# Side-chain changes in a minibinder against 2''-aminoglycoside nucleotidyltransferase

The target was 2''-aminoglycoside nucleotidyltransferase from Klebsiella pneumoniae.

Target sequence: MDTTQVTLIHKILAAADERNLPLWIGGGWAIDARLGRVTRKHDDIDLTFPGERRGELEAIVEMLGGRVMEELDYGFLAEIGDELLDCEPAWWADEAYEIAEAPQGSCPEAAEGVIAGRPVRCNSWEAIIWDYFYYADEVPPVDWPTKHIESYRLACTSLGAEKVEVLRAAFRSRYAA

Starting binder sequence: REYVVIRAIDEALKEFLKEMKEKGKTEELFKVFREVKEKFKKNPEGYSFPEILKILEEKVKKL

Folding the sequences together gives this model.
């Protein structure tokens, strides 16, 4: 278990709690959080944040000794020490925050995952898997780094093959034109 | 389709970042990615993602 990343995640989430700022663990750490176990070493920490409150997340990053590294089209990269944060905004959509273009329910209000015994908010299985579809639509999975293949398989098994195929059909339908 | 490819490009950036941080070339890497993304955005139908990735790999090797 990478205790450095776990400690950092908990520090970030504790600082966010003090501000009543909801954050969602995404990506590889979200898979592990939902499974309740660490399945591999992670290269980065994926976070989803309320888009209108980006400045508060940036303040937490700076308080912990980090900085914003780069603006992405769909978010930003930050670092704290040697750890990379990949941050993506979600926006309020009627009753909940939602990641743009992701399936509804992407940012559940309840803490549905656990990291080192602590409940954490994390993105839905559908939203996690949807991110893989962006890459898979352009690059066959056989050409992916091994870590992505294994993480994708774990997430798909967890959601179930039938639901994954429904989700893939929805993805293809949205971006087919 | 442009949206999908841009998302894939941003994900690919993370694969290069580890090596470039070790070389002290992080800012140069980000500049390469911005330039290539802008080239793609100006002509999205003129490039596939594998072609974009090849361009990125060639430019990064020069760093």
């Amino acid at each position: 278990m990478d205790t450095t990343q776990v400690t950092l995640i908990h520090k970030i989430l504790a600082a966010a709690d003090e501000r009543n700022l909801p954050l969602w663990i995404g990506g590889g750490w979200a898979i592990d959080a939902r499974l309740g176990r660490v399945t591999r070493k992670h290269d980065d920490i994926d976070l989803t944040f309320p888009g209108e409150r980006r400045g508060e997340l940036e303040a937490i990053v700076e308080m912990l000794g980090g900085r914003v590294m780069e603006e992405l089209d769909y978010g930003f990269l930050a670092e704290i020490g040697d750890e990379l944060l990949d941050c993506e905004p979600a926006w309020w959509a009627d009753e909940a925050y939602e990641i743009a273009e992701a399936p509804q329910g992407s940012c559940p209000e309840a803490a549905e995952g656990v990291i080192a015994g602590r409940p954490v908010r994390c993105n839905s299985w559908e939203a996690i898997i949807w991110d893989y579809f962006y890459y898979a639509d352009e690059v066959p999975p056989v050409d992916w780094p091994t870590k992505h293949i294994e993480s994708y398989r774990l997430a798909c098994t967890s959601l179930g093959a039938e639901k994954v195929e429904v989700l893939r059909a929805a993805f293809r339908s949205r971006y087919a034109a | 389709r442009e949206y999908v490819v841009i998302r894939a490009i941003d994900e690919a950036l993370k694969e290069f970042l580890k090596e470039m941080k070790e070389k002290g070339k992080t800012e140069e890497l980000f500049k390469v990615f911005r330039e290539v993304k802008e080239k793609f955005k100006k002509n999205p139908e003129g490039y596939s993602f594998p072609e974009i990735l090849k361009i990125l790999e060639e430019k990064v090797k020069k760093l």

Every binding outcome below was computed from predicted structures, and nothing was measured.

## Helix 1 and the edge of helix 3

Round 1 introduced Asp10Ser in binder helix 1 and gave a predicted loss against the starting design. Asp10 had rested against target Leu72, close to the like charge of target Asp73, whereas serine lay against target Tyr74. Removing the apparent repulsion was not enough to help. Binder Val4 also lost target Phe171, and binder Glu15 lost its salt bridge to target Lys147, so the cost may have been spread along the helix.

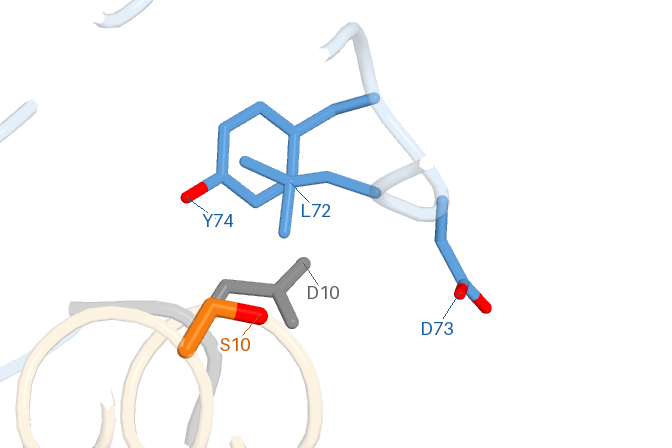
Asp10Ser is shown with target Leu72, Asp73 and Tyr74, the old side chain in gray, the new one in orange and target residues in blue. Each close-up shows one of several predicted models, with close polar atoms joined by dashes; some don't hold up in repeat predictions, and the text doesn't count them.

With Val4Leu in round 2, the modelled interface deteriorated. Near the start of helix 1, valine had nestled among target Tyr134, Phe171 and Tyr175. Leucine kept Tyr134 and Phe171 but lost Tyr175, and farther along, binder Lys14 lost its salt bridge to target Asp46. The longer side chain probably fitted this aromatic patch less well.

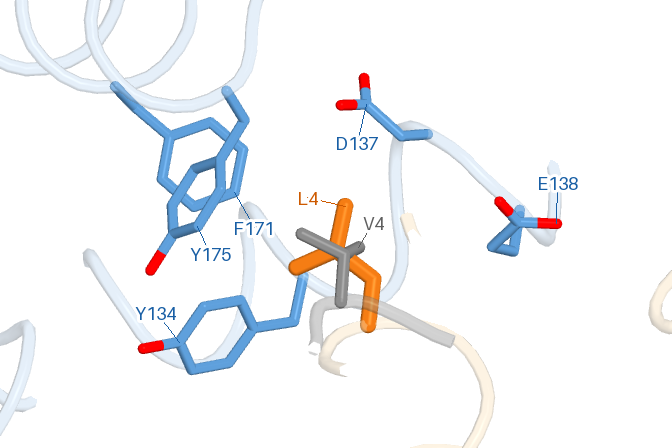
Val4Leu is shown with target Tyr134, Phe171 and Tyr175.

Pro50Ala, tested in helix 3 in round 3, left the prediction essentially unchanged. Proline had only grazed target Glu138, and alanine made no lasting contact, suggesting that the position contributed little. The change was not kept.

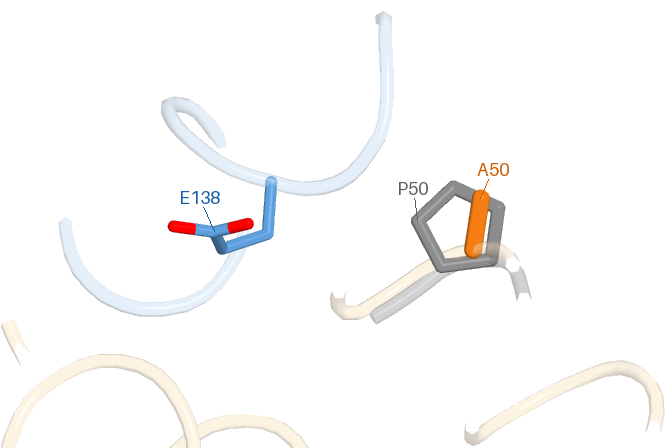
Pro50Ala is shown with target Glu138.

Round 4 placed Lys14Trp in helix 1, and the modelled interaction got weaker. Lysine had formed salt bridges with target Asp44, Asp46 and Asp86 while lying against Leu84. Tryptophan touched target Asp44, Leu77, Leu84, Asp86 and Thr146, but had no charge to offer the aspartates. Broad packing was apparently a poor substitute for a positive charge in this acidic cluster.

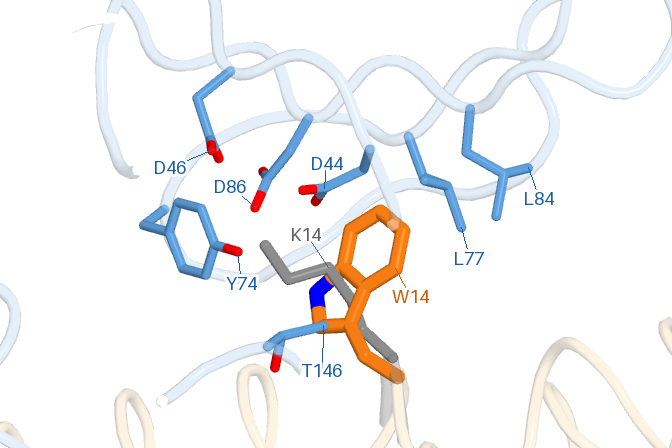
Lys14Trp is shown with target Asp44, Asp46, Leu77, Leu84, Asp86 and Thr146.

In round 5, the neighbouring change Glu15His came out about level in the prediction. Glutamate had made a salt bridge to target Lys147 and a hydrogen bond to His148, whereas histidine settled against target Val139 and Asp143. The new packing may have offset the lost polar contacts. The starting design remained the current lead.

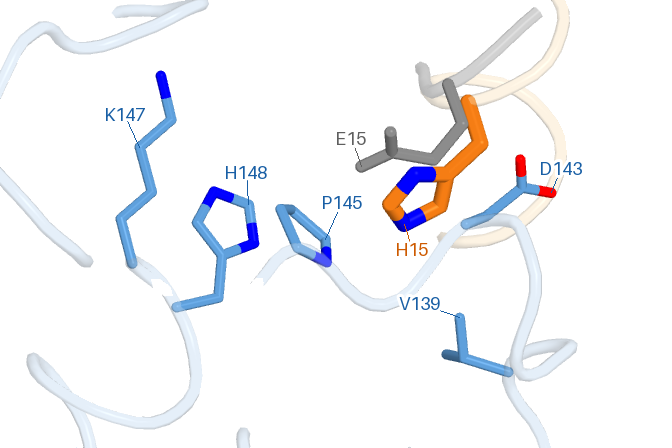
Glu15His is shown with target Val139, Asp143, Lys147 and His148.

## The N-terminal end and middle of helix 1

Val5Thr produced a predicted gain in round 6 and became the current lead. Valine had simply leaned on target Glu138, while threonine formed a hydrogen bond with it. Threonine has much the same branched shape but replaces a methyl group with a hydroxyl, which probably made it a better neighbour for the carboxylate. Binder Ala8 also shifted its contact from target Tyr135 to Glu138.

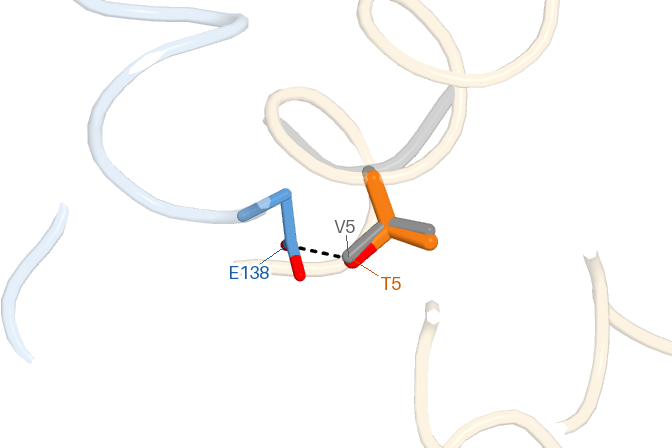
Val5Thr is shown with target Glu138.

Round 7 tested Tyr3Val at the start of helix 1, with no appreciable effect on the prediction. Tyrosine had spanned target Glu101, Tyr134 and Tyr175, and valine reached only Tyr175. Binder Arg7 lost its salt bridge to target Asp131, but binder Ala8 and Phe49 picked up target Tyr135, perhaps compensating. The current lead kept its tyrosine.

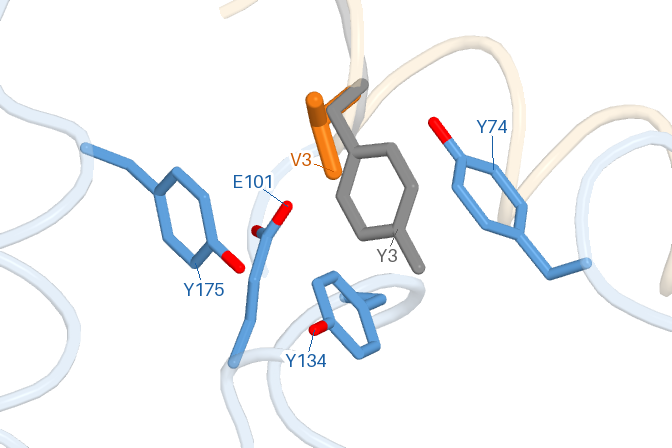
Tyr3Val is shown with target Tyr74, Glu101, Tyr134 and Tyr175.

In round 8, Tyr3Arg was roughly on a par with the current lead in the prediction and was set aside. Arginine retained the tyrosine's packing partners and added target Tyr74, a salt bridge to Glu101, and hydrogen bonds to Tyr134 and the Ala100 backbone. However, the salt bridges from binder Arg1 to target Glu138 and from binder Arg7 to target Asp131 disappeared. Losses elsewhere may thus have cancelled the richer local contacts.

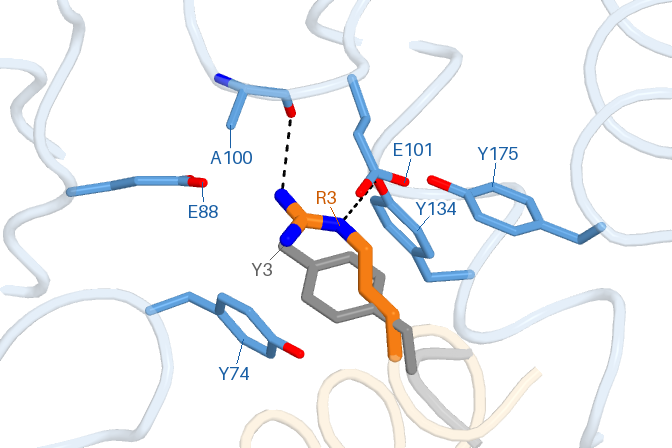
Tyr3Arg is shown with target Tyr74, Ala100, Glu101, Tyr134 and Tyr175.

Asp10Leu, in round 9, caused a large predicted loss. Aspartate had contacted target Leu72 and Tyr74 near Asp73, and leucine kept only Leu72. The binder shifted on the target, and its Tyr3 came away from target Glu101 and Tyr134. Since both a small polar and a larger hydrophobic replacement fell behind, aspartate may help to position the helix, although its contacts did not reveal how.

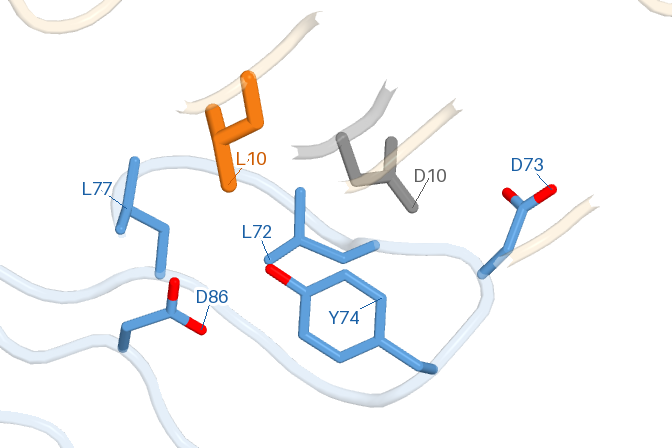
Asp10Leu is shown with target Leu72, Asp73 and Tyr74.

Round 10 combined Arg1Ser, Val4Ser and Glu11Arg, and the modelled interface improved. In the N-terminal loop, Ser1 gave up the arginine's salt bridge to target Glu138, instead touching Tyr175 and using its backbone to hydrogen-bond with Asp137. Ser4 lost the valine's contacts with target Phe171 and Tyr175, stayed against Tyr134, and formed hydrogen bonds to Asp137 and Glu138.

In the middle of helix 1, Glu11 had sat near the like charge of target Asp86, whereas Arg11 formed a salt bridge to target Asp131 and still lay against Tyr135. Both the hydroxyl at position 4 and the charge reversal plausibly suited this acidic surface, but no change was tested alone, so none could be given the credit. All three passed into the current lead.

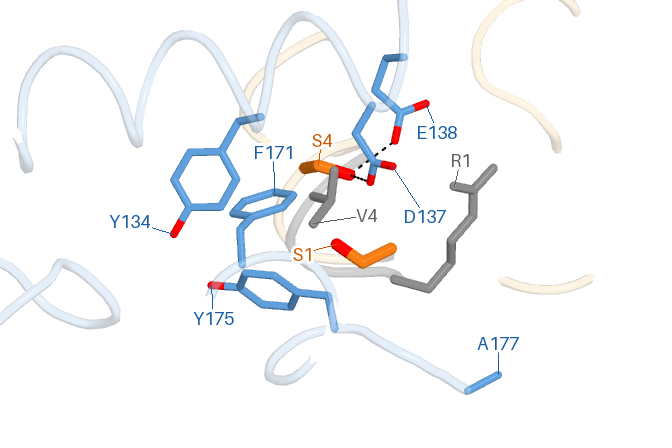
Arg1Ser and Val4Ser are shown with target Tyr134, Asp137, Glu138, Phe171 and Tyr175.

## Helix 2 and the N-terminal tip

In round 11, Lys37Trp in helix 2 came out far behind in the prediction. Lysine had formed a salt bridge with target Asp73. The tryptophan variant could not be placed reliably on the target, so its contacts were unknown. The lost charge, the added bulk or both may have been responsible.

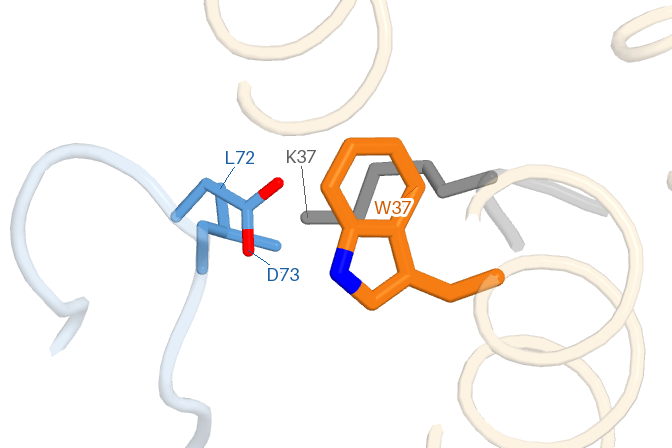
Lys37Trp is shown with target Leu72 and Asp73.

Round 12 applied Tyr3Val to the current lead, and the modelled interaction got stronger, so the change was kept. Tyrosine had touched target Tyr74, Glu101 and Tyr134 and hydrogen-bonded to the Ala100 backbone, but had lost Tyr175 in round 10. Valine sat against target Tyr74, Tyr134 and Tyr175, an aromatic setting suited to a compact hydrophobic group. The same change had been neutral in round 7, which suggests that its value depended on the residues introduced in round 10.

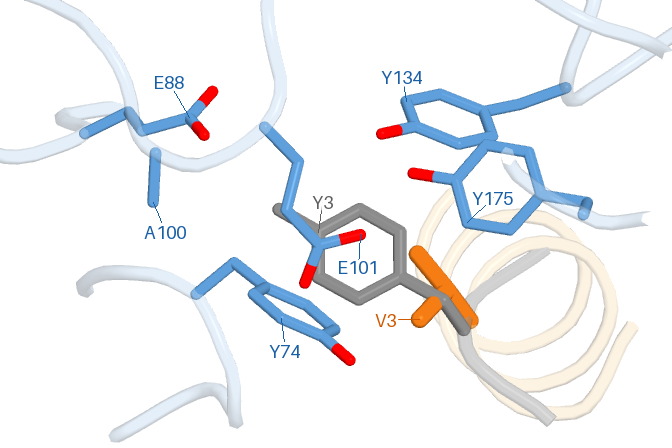
Tyr3Val is shown with target Tyr74, Ala100, Glu101, Tyr134 and Tyr175.

With Arg34Pro in round 13, the modelled interface deteriorated sharply. Arginine had linked helix 2 to target Glu70 through a salt bridge, and the proline variant yielded no trustworthy binding arrangement. Proline lacks both the charge and the backbone amide hydrogen that a helix uses, so it may have distorted helix 2 as well as removing the ion pair.

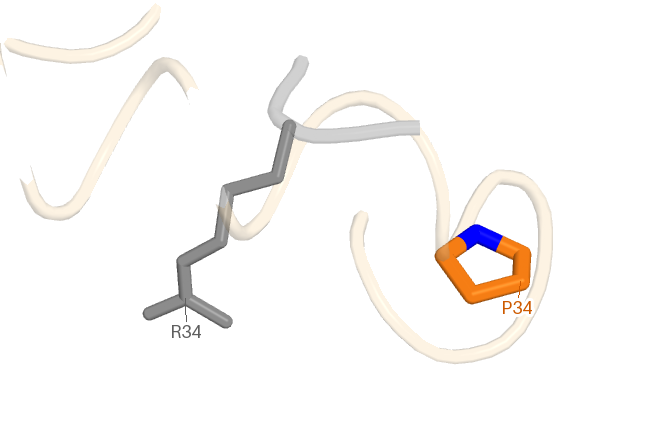
Arg34Pro is shown with the previous binder superimposed on the new pose.

Ser1Asn made little difference to the prediction in round 14 and was not retained. Like serine, asparagine touched target Tyr175 and hydrogen-bonded to Asp137, so either residue seemed able to serve in this loop. Binder Lys14 lost its salt bridge to target Asp46 without an evident net cost.

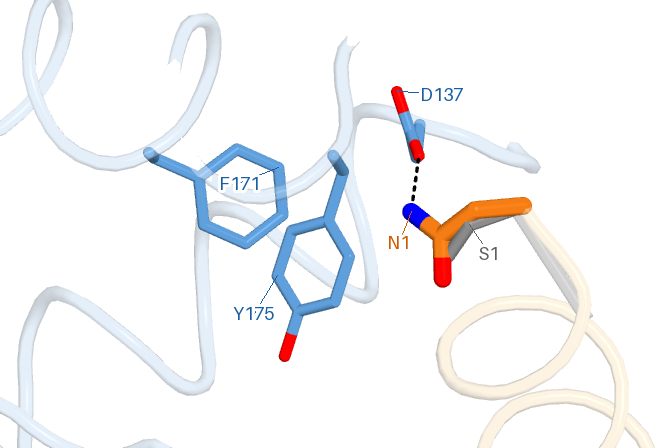
Ser1Asn is shown with target Asp137, Phe171 and Tyr175.

## Helix 3 and the target-facing side of helix 1

Round 15 brought Leu53Lys to helix 3, and the modelled interaction held steady. Neither side chain made persistent contact with the target, which probably explains why the added charge had so little effect. Leucine stayed in the current lead.

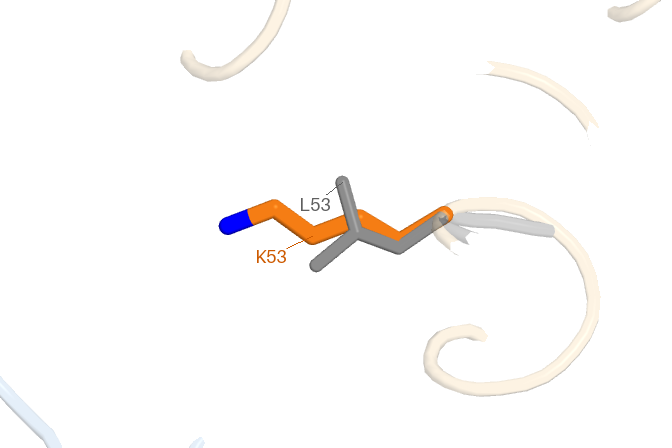
Leu53Lys is shown, with no target residue near enough to be drawn.

In round 16, Ala8Thr in helix 1 gave a slight predicted gain and was carried forward. Alanine had touched only target Glu138, while threonine reached Tyr135 as well. The salt bridge between binder Glu15 and target Lys147 also returned. The somewhat larger side chain may have filled a little spare room beside the aromatic ring.

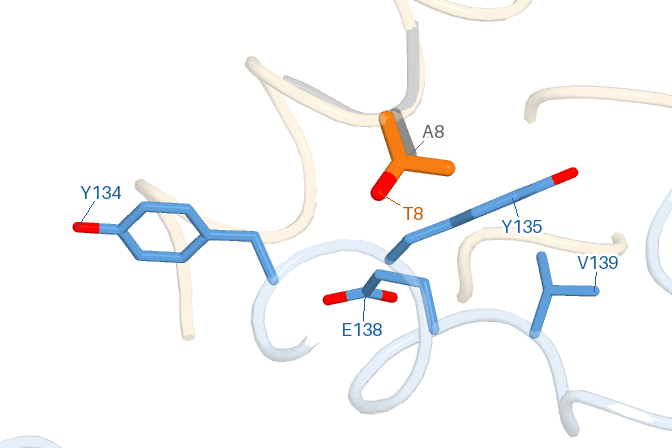
Ala8Thr is shown with target Tyr134, Tyr135, Glu138 and Val139.

## The interface as a whole

The best design was the one from round 16, carrying Arg1Ser, Tyr3Val, Val4Ser, Val5Thr, Ala8Thr and Glu11Arg. It came out far ahead of the starting design in the prediction, and its interface was modelled with confidence.

Final binder sequence: SEVSTIRTIDRALKEFLKEMKEKGKTEELFKVFREVKEKFKKNPEGYSFPEILKILEEKVKKL

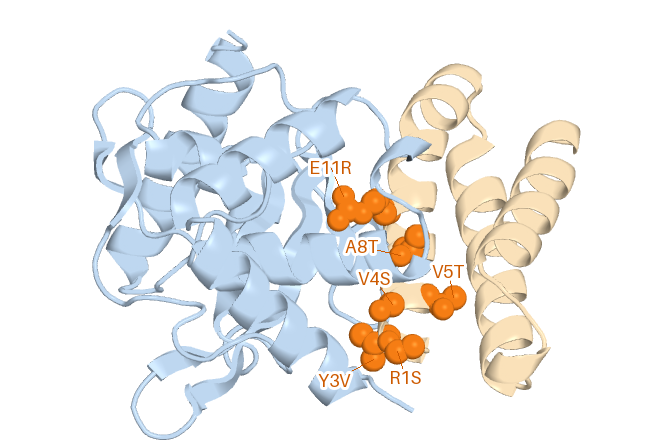
The whole final complex is shown with the target in pale blue, the binder in pale orange and the side chains that differ from the start as orange spheres.

The predictions favored a binder that met this acidic target with well-placed positive charges. On helix 1, binder Arg7 paired with target Glu88 and Asp131, binder Arg11 with target Asp131, and binder Lys14 with target Asp44, Asp46 and Asp86. Binder Lys18 and Lys21 reached target Asp43 and Glu79, respectively. On helix 2, binder Arg34 paired with target Glu70, and binder Lys37 and Lys41 with target Asp73. Binder Ile6, Leu17, Phe30 and Phe49 supplied nonpolar packing, although they were never varied.

Near the binder's N-terminus, the predictions favored compact side chains. These included a small polar residue at position 1 and hydroxyls at positions 4 and 5 facing target Asp137 and Glu138, with the benefit shown in isolation only for Thr5. Valine at position 3 was preferred among the target tyrosines once Ser1, Ser4 and Arg11 were present, and threonine had a slight edge at position 8.

The predictions disfavored tryptophan in place of binder Lys14 or Lys37, proline at position 34, leucine at position 4, and serine or leucine in place of binder Asp10, despite its acidic neighbour on the target. The changes at binder positions 50 and 53, which scarcely engaged the target, offered no predicted benefit.